The starting design is a nanobody that sits on arsenate reductase from Gammaproteobacteria using all three CDR loops, with CDR3 making most of the contact. Nobody has measured binding here: every structure and outcome is a computer prediction.

The target: MITLYGIPNCDTVKRARQRLDAGNIQYRFHDFRRDGLEPALAQHWLQQLGADTVLNRRGTSWRALPDADKTDLDTARASALIVAHPSIVKRPVFDRDGALRVGFAKGEEDAVLAWLKG

The starting nanobody: QVQLVESGGGLVQAGDSLRLSCAASGRTDWIDLMAWFRQAPGKEREFVAAITLFEETTYYADSVRGRFTISKDNAKNTVNLRMNSLKSEDTAIYYCAAVDQQDEDLIAIPRLYAYWGQGTQVTVSS

The predicted pose of the binder on its target:
Amino acid sequence: MITLYGIPNCDTVKRARQRLDAGNIQYRFHDFRRDGLEPALAQHWLQQLGADTVLNRRGTSWRALPDADKTDLDTARASALIVAHPSIVKRPVFDRDGALRVGFAKGEEDAVLAWLKG
Amino acid sequence: QVQLVESGGGLVQAGDSLRLSCAASGRTDWIDLMAWFRQAPGKEREFVAAITLFEETTYYADSVRGRFTISKDNAKNTVNLRMNSLKSEDTAIYYCAAVDQQDEDLIAIPRLYAYWGQGTQVTVSS
């Protein structure tokens, strides 16, 4: 089972979904603006991938947070921040039967699609 | 590191047209929104227009709607701002800005953009 986590209005997520659909890759979409993220899931992502991979420090939602909320993050504080503000996560996040991959950057599209099929 | 470079500014007469371009280079793979802001002397930097790079959805400030057109060059991470029917009130330094991923409710807030160009001067004389 492939789950694509993201926000439906995000341009990158739209591009990823178009490419997956065109490639006949079956997936479940999880809208984390509407449905949120479970604390255990956010913690798992941080533990498996690291905060630098998970957090979108160059996105508008991250930059909108107060500086005090972003200081001295450990995994527990970062997890709580993600649960409170899911839009600070880099997206899409792909989960293929527990294996994780983040992003759909233009130079990585074919590699991501190959990984999803594999 | 992302670098944004504006071009096309200059001195024109009221009623004229002008075309600005912004080229993005460096680690641009994550950018999905590019925008134009402007700053007139003594004023705060204000939103002009934005475009998403895949769907090419456009956004405009009310003061420029119908006169300015933002578009994307399909071959590059380059956006253009065609400015028609220019007025003296359009005189400003025009800045290109970009962000890796956006929340569409936040597109008009300058401090939320991660990358900025140096600006290009547009002067509209009467």

Numbering runs sequentially along each chain, without an antibody scheme. CDR1 reaches the target's A105, CDR2 rests on its helix from D11 to Q18, and CDR3 follows its R58 to A64 stretch and meets R91. Below, mutated positions are always the binder's, and the residues they touch are the target's. Each trial is compared with the template, the best design so far.

Are Y to W at position 113 and A to P at position 114 likely to harm binding? Y113 has a backbone hydrogen bond with R63, and A114 lies against R58 and R63. No, they are predicted to help, and both enter the template. W113 only grazes R63, while P114 keeps alanine's contacts. Proline may stiffen the loop, though neither mutation is tested alone.

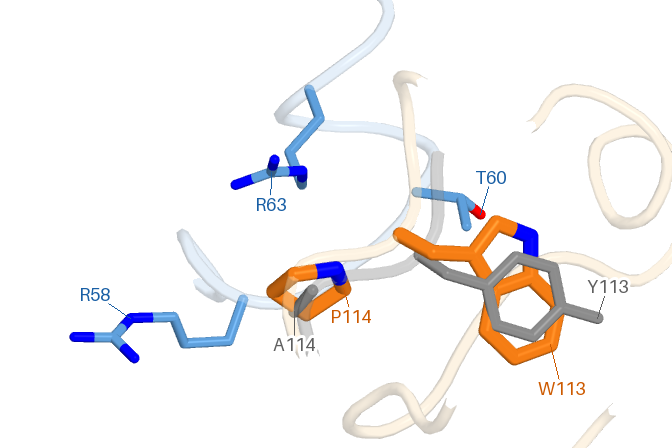
Y to W at 113 and A to P at 114 near target R58, T60 and R63, with old side chains gray, new ones orange and target residues blue. The close-ups each come from a single predicted structure, whose polar contacts are dashed; the discussion ignores those that don't recur across predictions.

Would L to Y at position 53 and D to L at position 103 mature affinity? L53 has a backbone hydrogen bond with D11, and D103 a salt bridge with R33. No, predicted affinity erodes sharply. No reliable pose emerges, so the loss of charge pairing is only a possible cause.

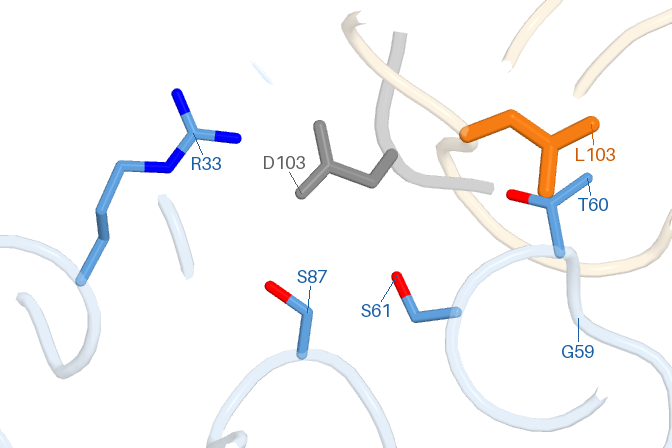
D to L at 103, overlaid on the template's pose near target R33, T60 and S61.

What's the verdict on Q to F at position 102 and L to V at position 112? Q102 skims T60 and R91, while L112 rests on T60, R63 and A64. Favorable: predicted binding is stronger, and both join the template. F102 settles against T60 and gains a backbone hydrogen bond with R91, while V112 keeps leucine's contacts. The pair may fit more snugly around T60.

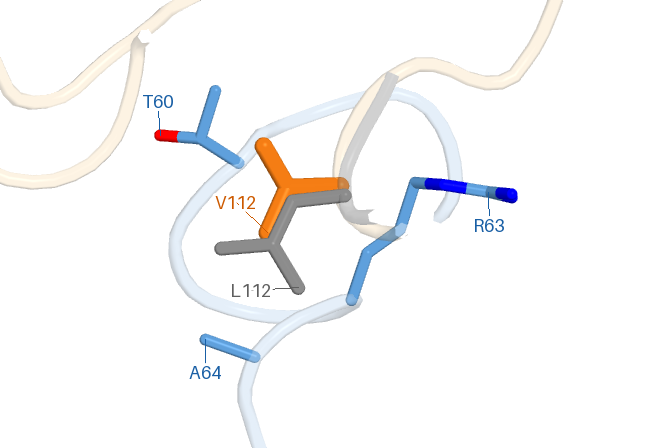
L to V at 112 beside target T60, R63 and A64.

Are V to Q at position 99 and V to K at position 112 likely to hurt? V99 touches G59 and T60, and V112 covers T60, R63 and A64. Yes, the predicted harm is severe, with no dependable pose. Long, polar side chains probably fit poorly where compact, hydrophobic ones sat.

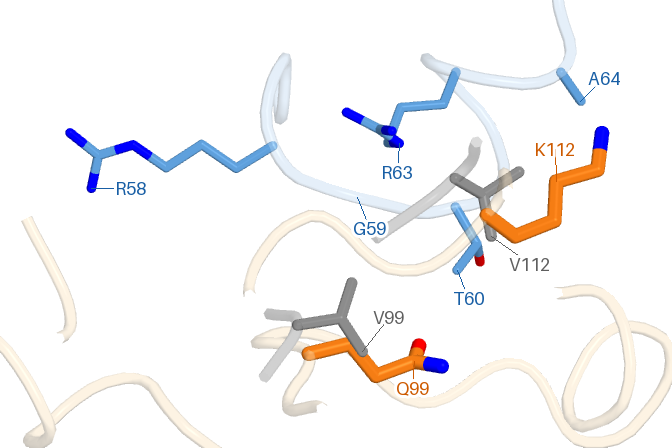
V to Q at 99 and V to K at 112 around target G59, T60, R63 and A64.

Would F to W at position 102 and P to V at position 114 improve affinity? F102 leans on T60, and P114 on R58 and R63. No, modelled affinity falls. Both replacements keep those contacts, leaving the cause unclear.

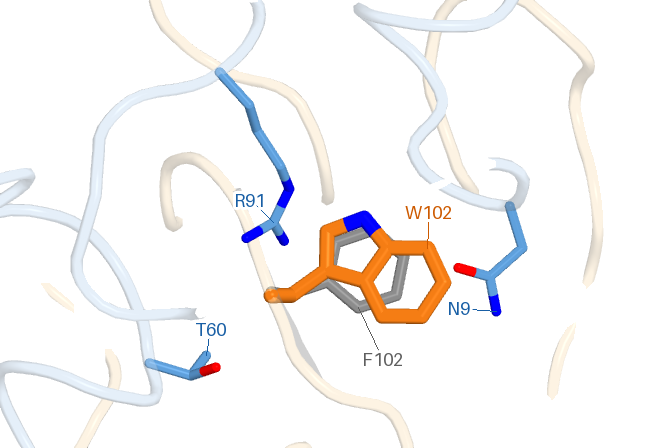
F to W at 102 near target T60 and R91.

How does binding fare with D to Q at position 103 and P to A at position 114? D103 now has a backbone hydrogen bond with T60, and P114 meets R58 and R63. Unfavorably: it is predicted to be much weaker. These contacts survive, and Q103 even adds a hydrogen bond to S87. Losing negative charge near target arginines, or proline's rigidity, may outweigh that gain.

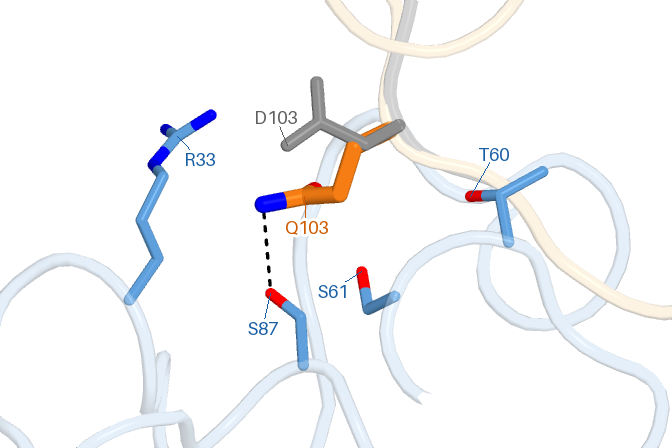
D to Q at 103 among target R33, T60, S61 and S87.

Should we expect harm from D to E at position 100 and Q to D at position 101? D100 touches N56 and forms a salt bridge with R58. Q101 contacts C10 and hydrogen-bonds to N56 and the backbones of T60 and R91. Yes, a large loss is predicted. E100 keeps its salt bridge and D101 gains one with R91, but the C10 contact and the bond to R91's backbone disappear. Side-chain reach may matter more here than added charge.

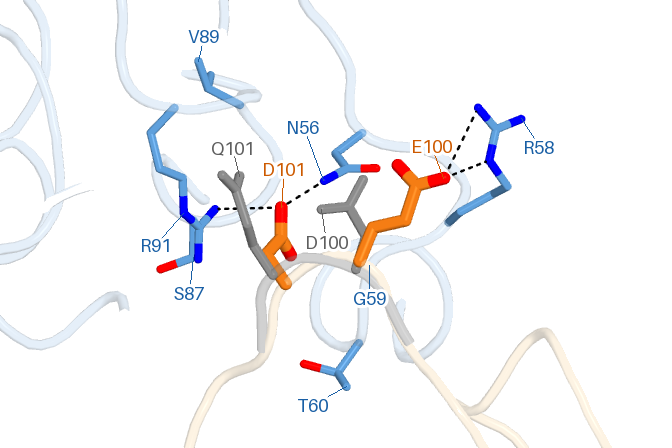
D to E at 100 and Q to D at 101 near target N56, R58, T60 and R91.

Do D to E at position 100 and L to H at position 106 count as affinity maturation? D100 engages N56 and R58, while L106 covers T60 and A64. No, computed affinity declines. H106 adds a hydrogen bond to T60, but E100 loses the N56 contact and R58 salt bridge. The longer acid may fit poorly, though histidine could share the blame.

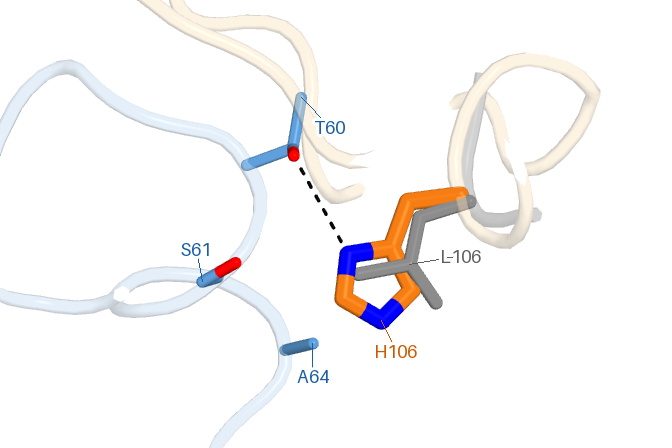
L to H at 106 beside target T60, S61 and A64.

What's the call on R to V at position 111 and Y to L at position 115? R111 hardly reaches R63 and A64, and Y115 lies against R58. Indifferent: no real change is predicted, so the template stays. V111 makes a backbone hydrogen bond with R63, and L115 has no lasting contact. Both positions may be peripheral, or their effects may cancel.

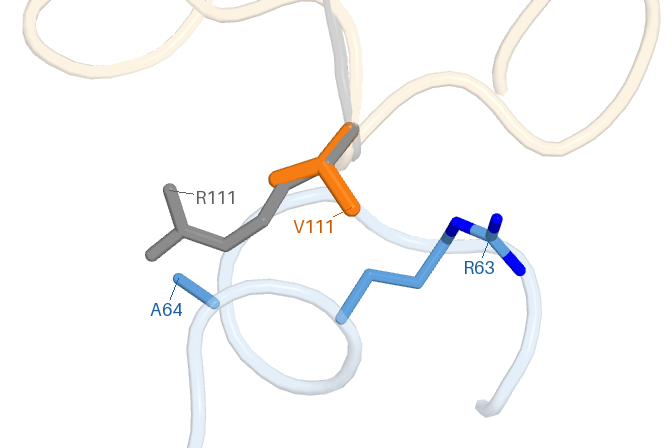
R to V at 111 near target R63 and A64.

Are F to M at position 54 and F to I at position 102 likely to be harmful? F54 spans D11, K14 and R15, while F102 meets T60 and R91. Yes, predicted binding drops steeply. M54 loses K14, and I102 loses the backbone bond with R91. Flat rings may support these surfaces better than aliphatic chains.

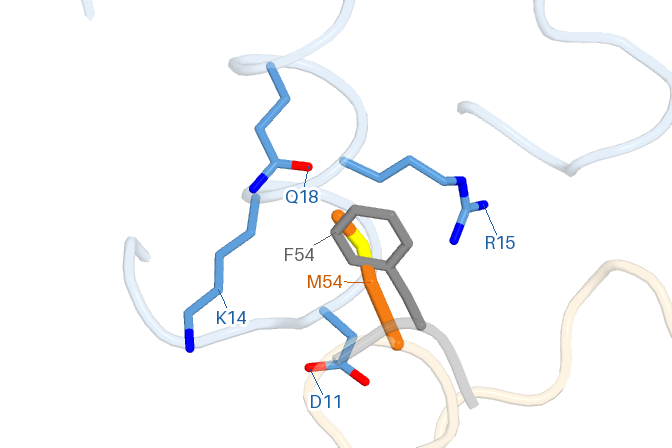
F to M at 54 against target D11, K14 and R15.

Would Q to D at position 101 and L to T at position 106 mature affinity? Q101 links C10, N56, T60 and R91, and L106 sits on T60 and A64. No, expected affinity erodes badly. D101 again trades the C10 contact and R91 backbone bond for a salt bridge, and T106 swaps packing for a hydrogen bond to T60. Both may be too short to fill their sites.

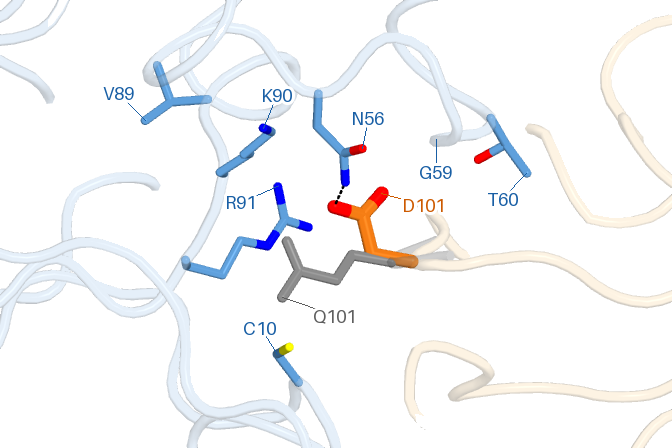
Q to D at 101 among target C10, N56, T60 and R91.

What's the verdict on D to N at position 29 and F to Y at position 54? D29 touches A105, and F54 covers D11, K14 and R15. Predicted binding is about level, and the template stands. N29 shifts to K106, bonding with its backbone, while Y54 preserves the ring's contacts, which probably explains the tolerance.

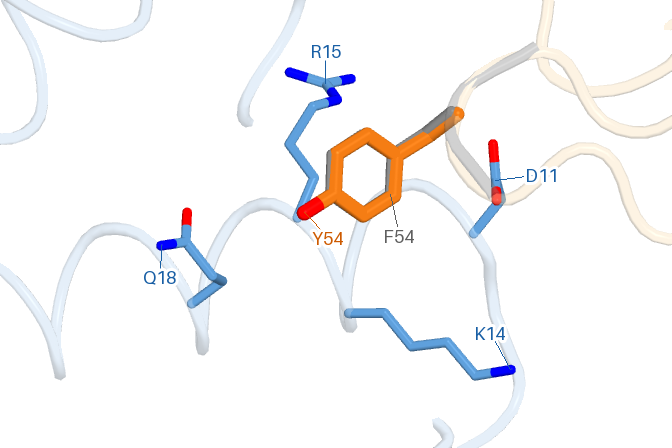
F to Y at 54 beside target D11, K14 and R15.

Will F to L at position 54 and R to F at position 111 hurt? F54 lies across D11, K14 and R15, while R111 just brushes R63 and A64. Yes, modelled binding weakens. F111 stays marginal, and L54 loses K14 and the backbone bond with D11, again suggesting that a ring suits position 54.

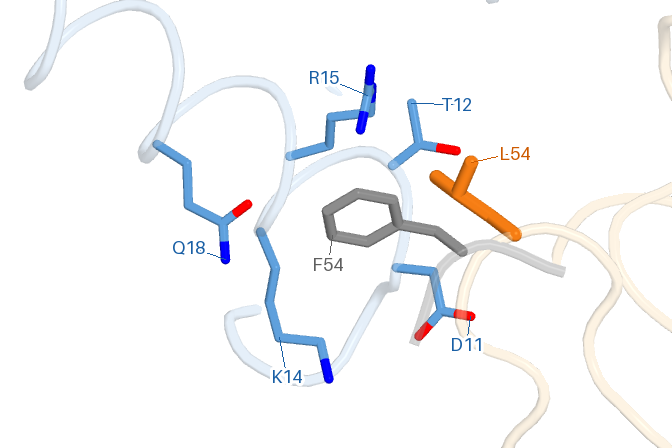
F to L at 54 near target D11, K14 and R15.

Would W to R at position 113 and Y to N at position 115 raise affinity? W113 grazes R63, and Y115 rests on R58. No, predicted affinity plunges. R113 remains at the edge, N115 loses steady contact, and the binder's D100 loses its backbone bond with R58. Extra positive charge near target arginines, or a loop unsettled by losing two rings, could be responsible.

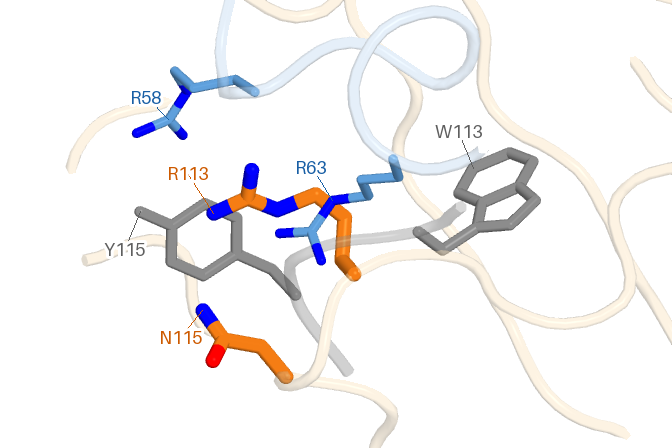
W to R at 113 and Y to N at 115 beside target R58 and R63.

Where do W to S at position 30 and L to Y at position 53 leave binding? W30 leans on R58, and L53 scarcely meets D11 and K106. It is predicted to be essentially unchanged, so neither is kept. S30 gives up R58, while Y53 reaches R15 and K106, perhaps compensating.

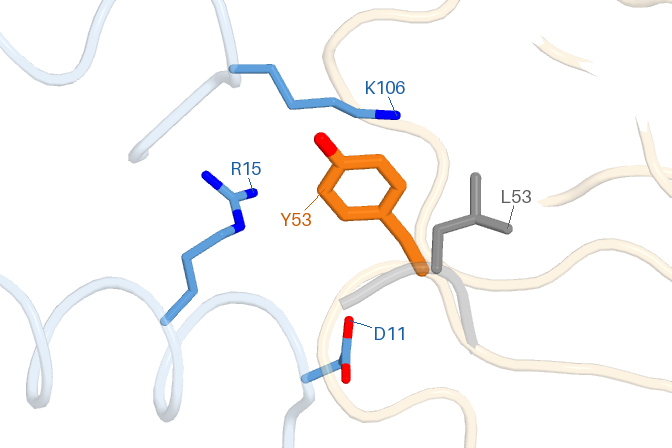
L to Y at 53 near target D11, R15 and K106.

The best design overall carries F102, V112, W113 and P114, and is predicted to bind far better than the start: QVQLVESGGGLVQAGDSLRLSCAASGRTDWIDLMAWFRQAPGKEREFVAAITLFEETTYYADSVRGRFTISKDNAKNTVNLRMNSLKSEDTAIYYCAAVDQFDEDLIAIPRVWPYWGQGTQVTVSS

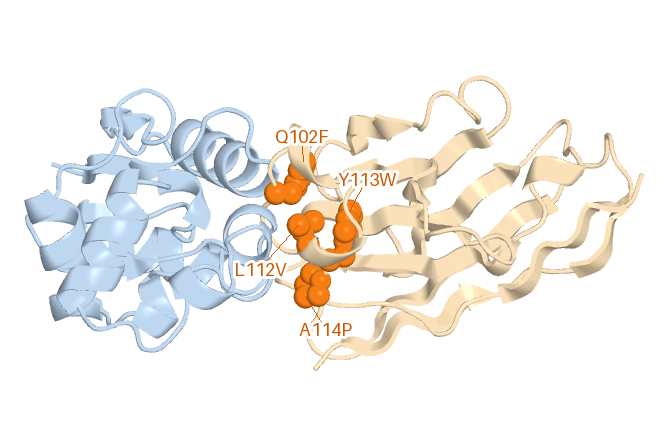
The final complex, with the target pale blue, the binder pale orange and mutated side chains as orange spheres.

For this arginine-rich site, the predictions favor a CDR3 that surrounds target T60 with hydrophobic side chains: compact valines at binder positions 99 and 112, phenylalanine at 102 and leucine at 106. They also favor aspartate at 100 facing target R58, glutamine at 101 reaching target R91's backbone, aspartate at 103 and proline at 114. In CDR2, an aromatic ring at 54 suits the target's helix.

Because mutations come in pairs, each preference is an inference. Still, the predictions argue against long polar residues at 99 and 112, positive charge at 112 or 113, and shortening 101, even when that buys a salt bridge.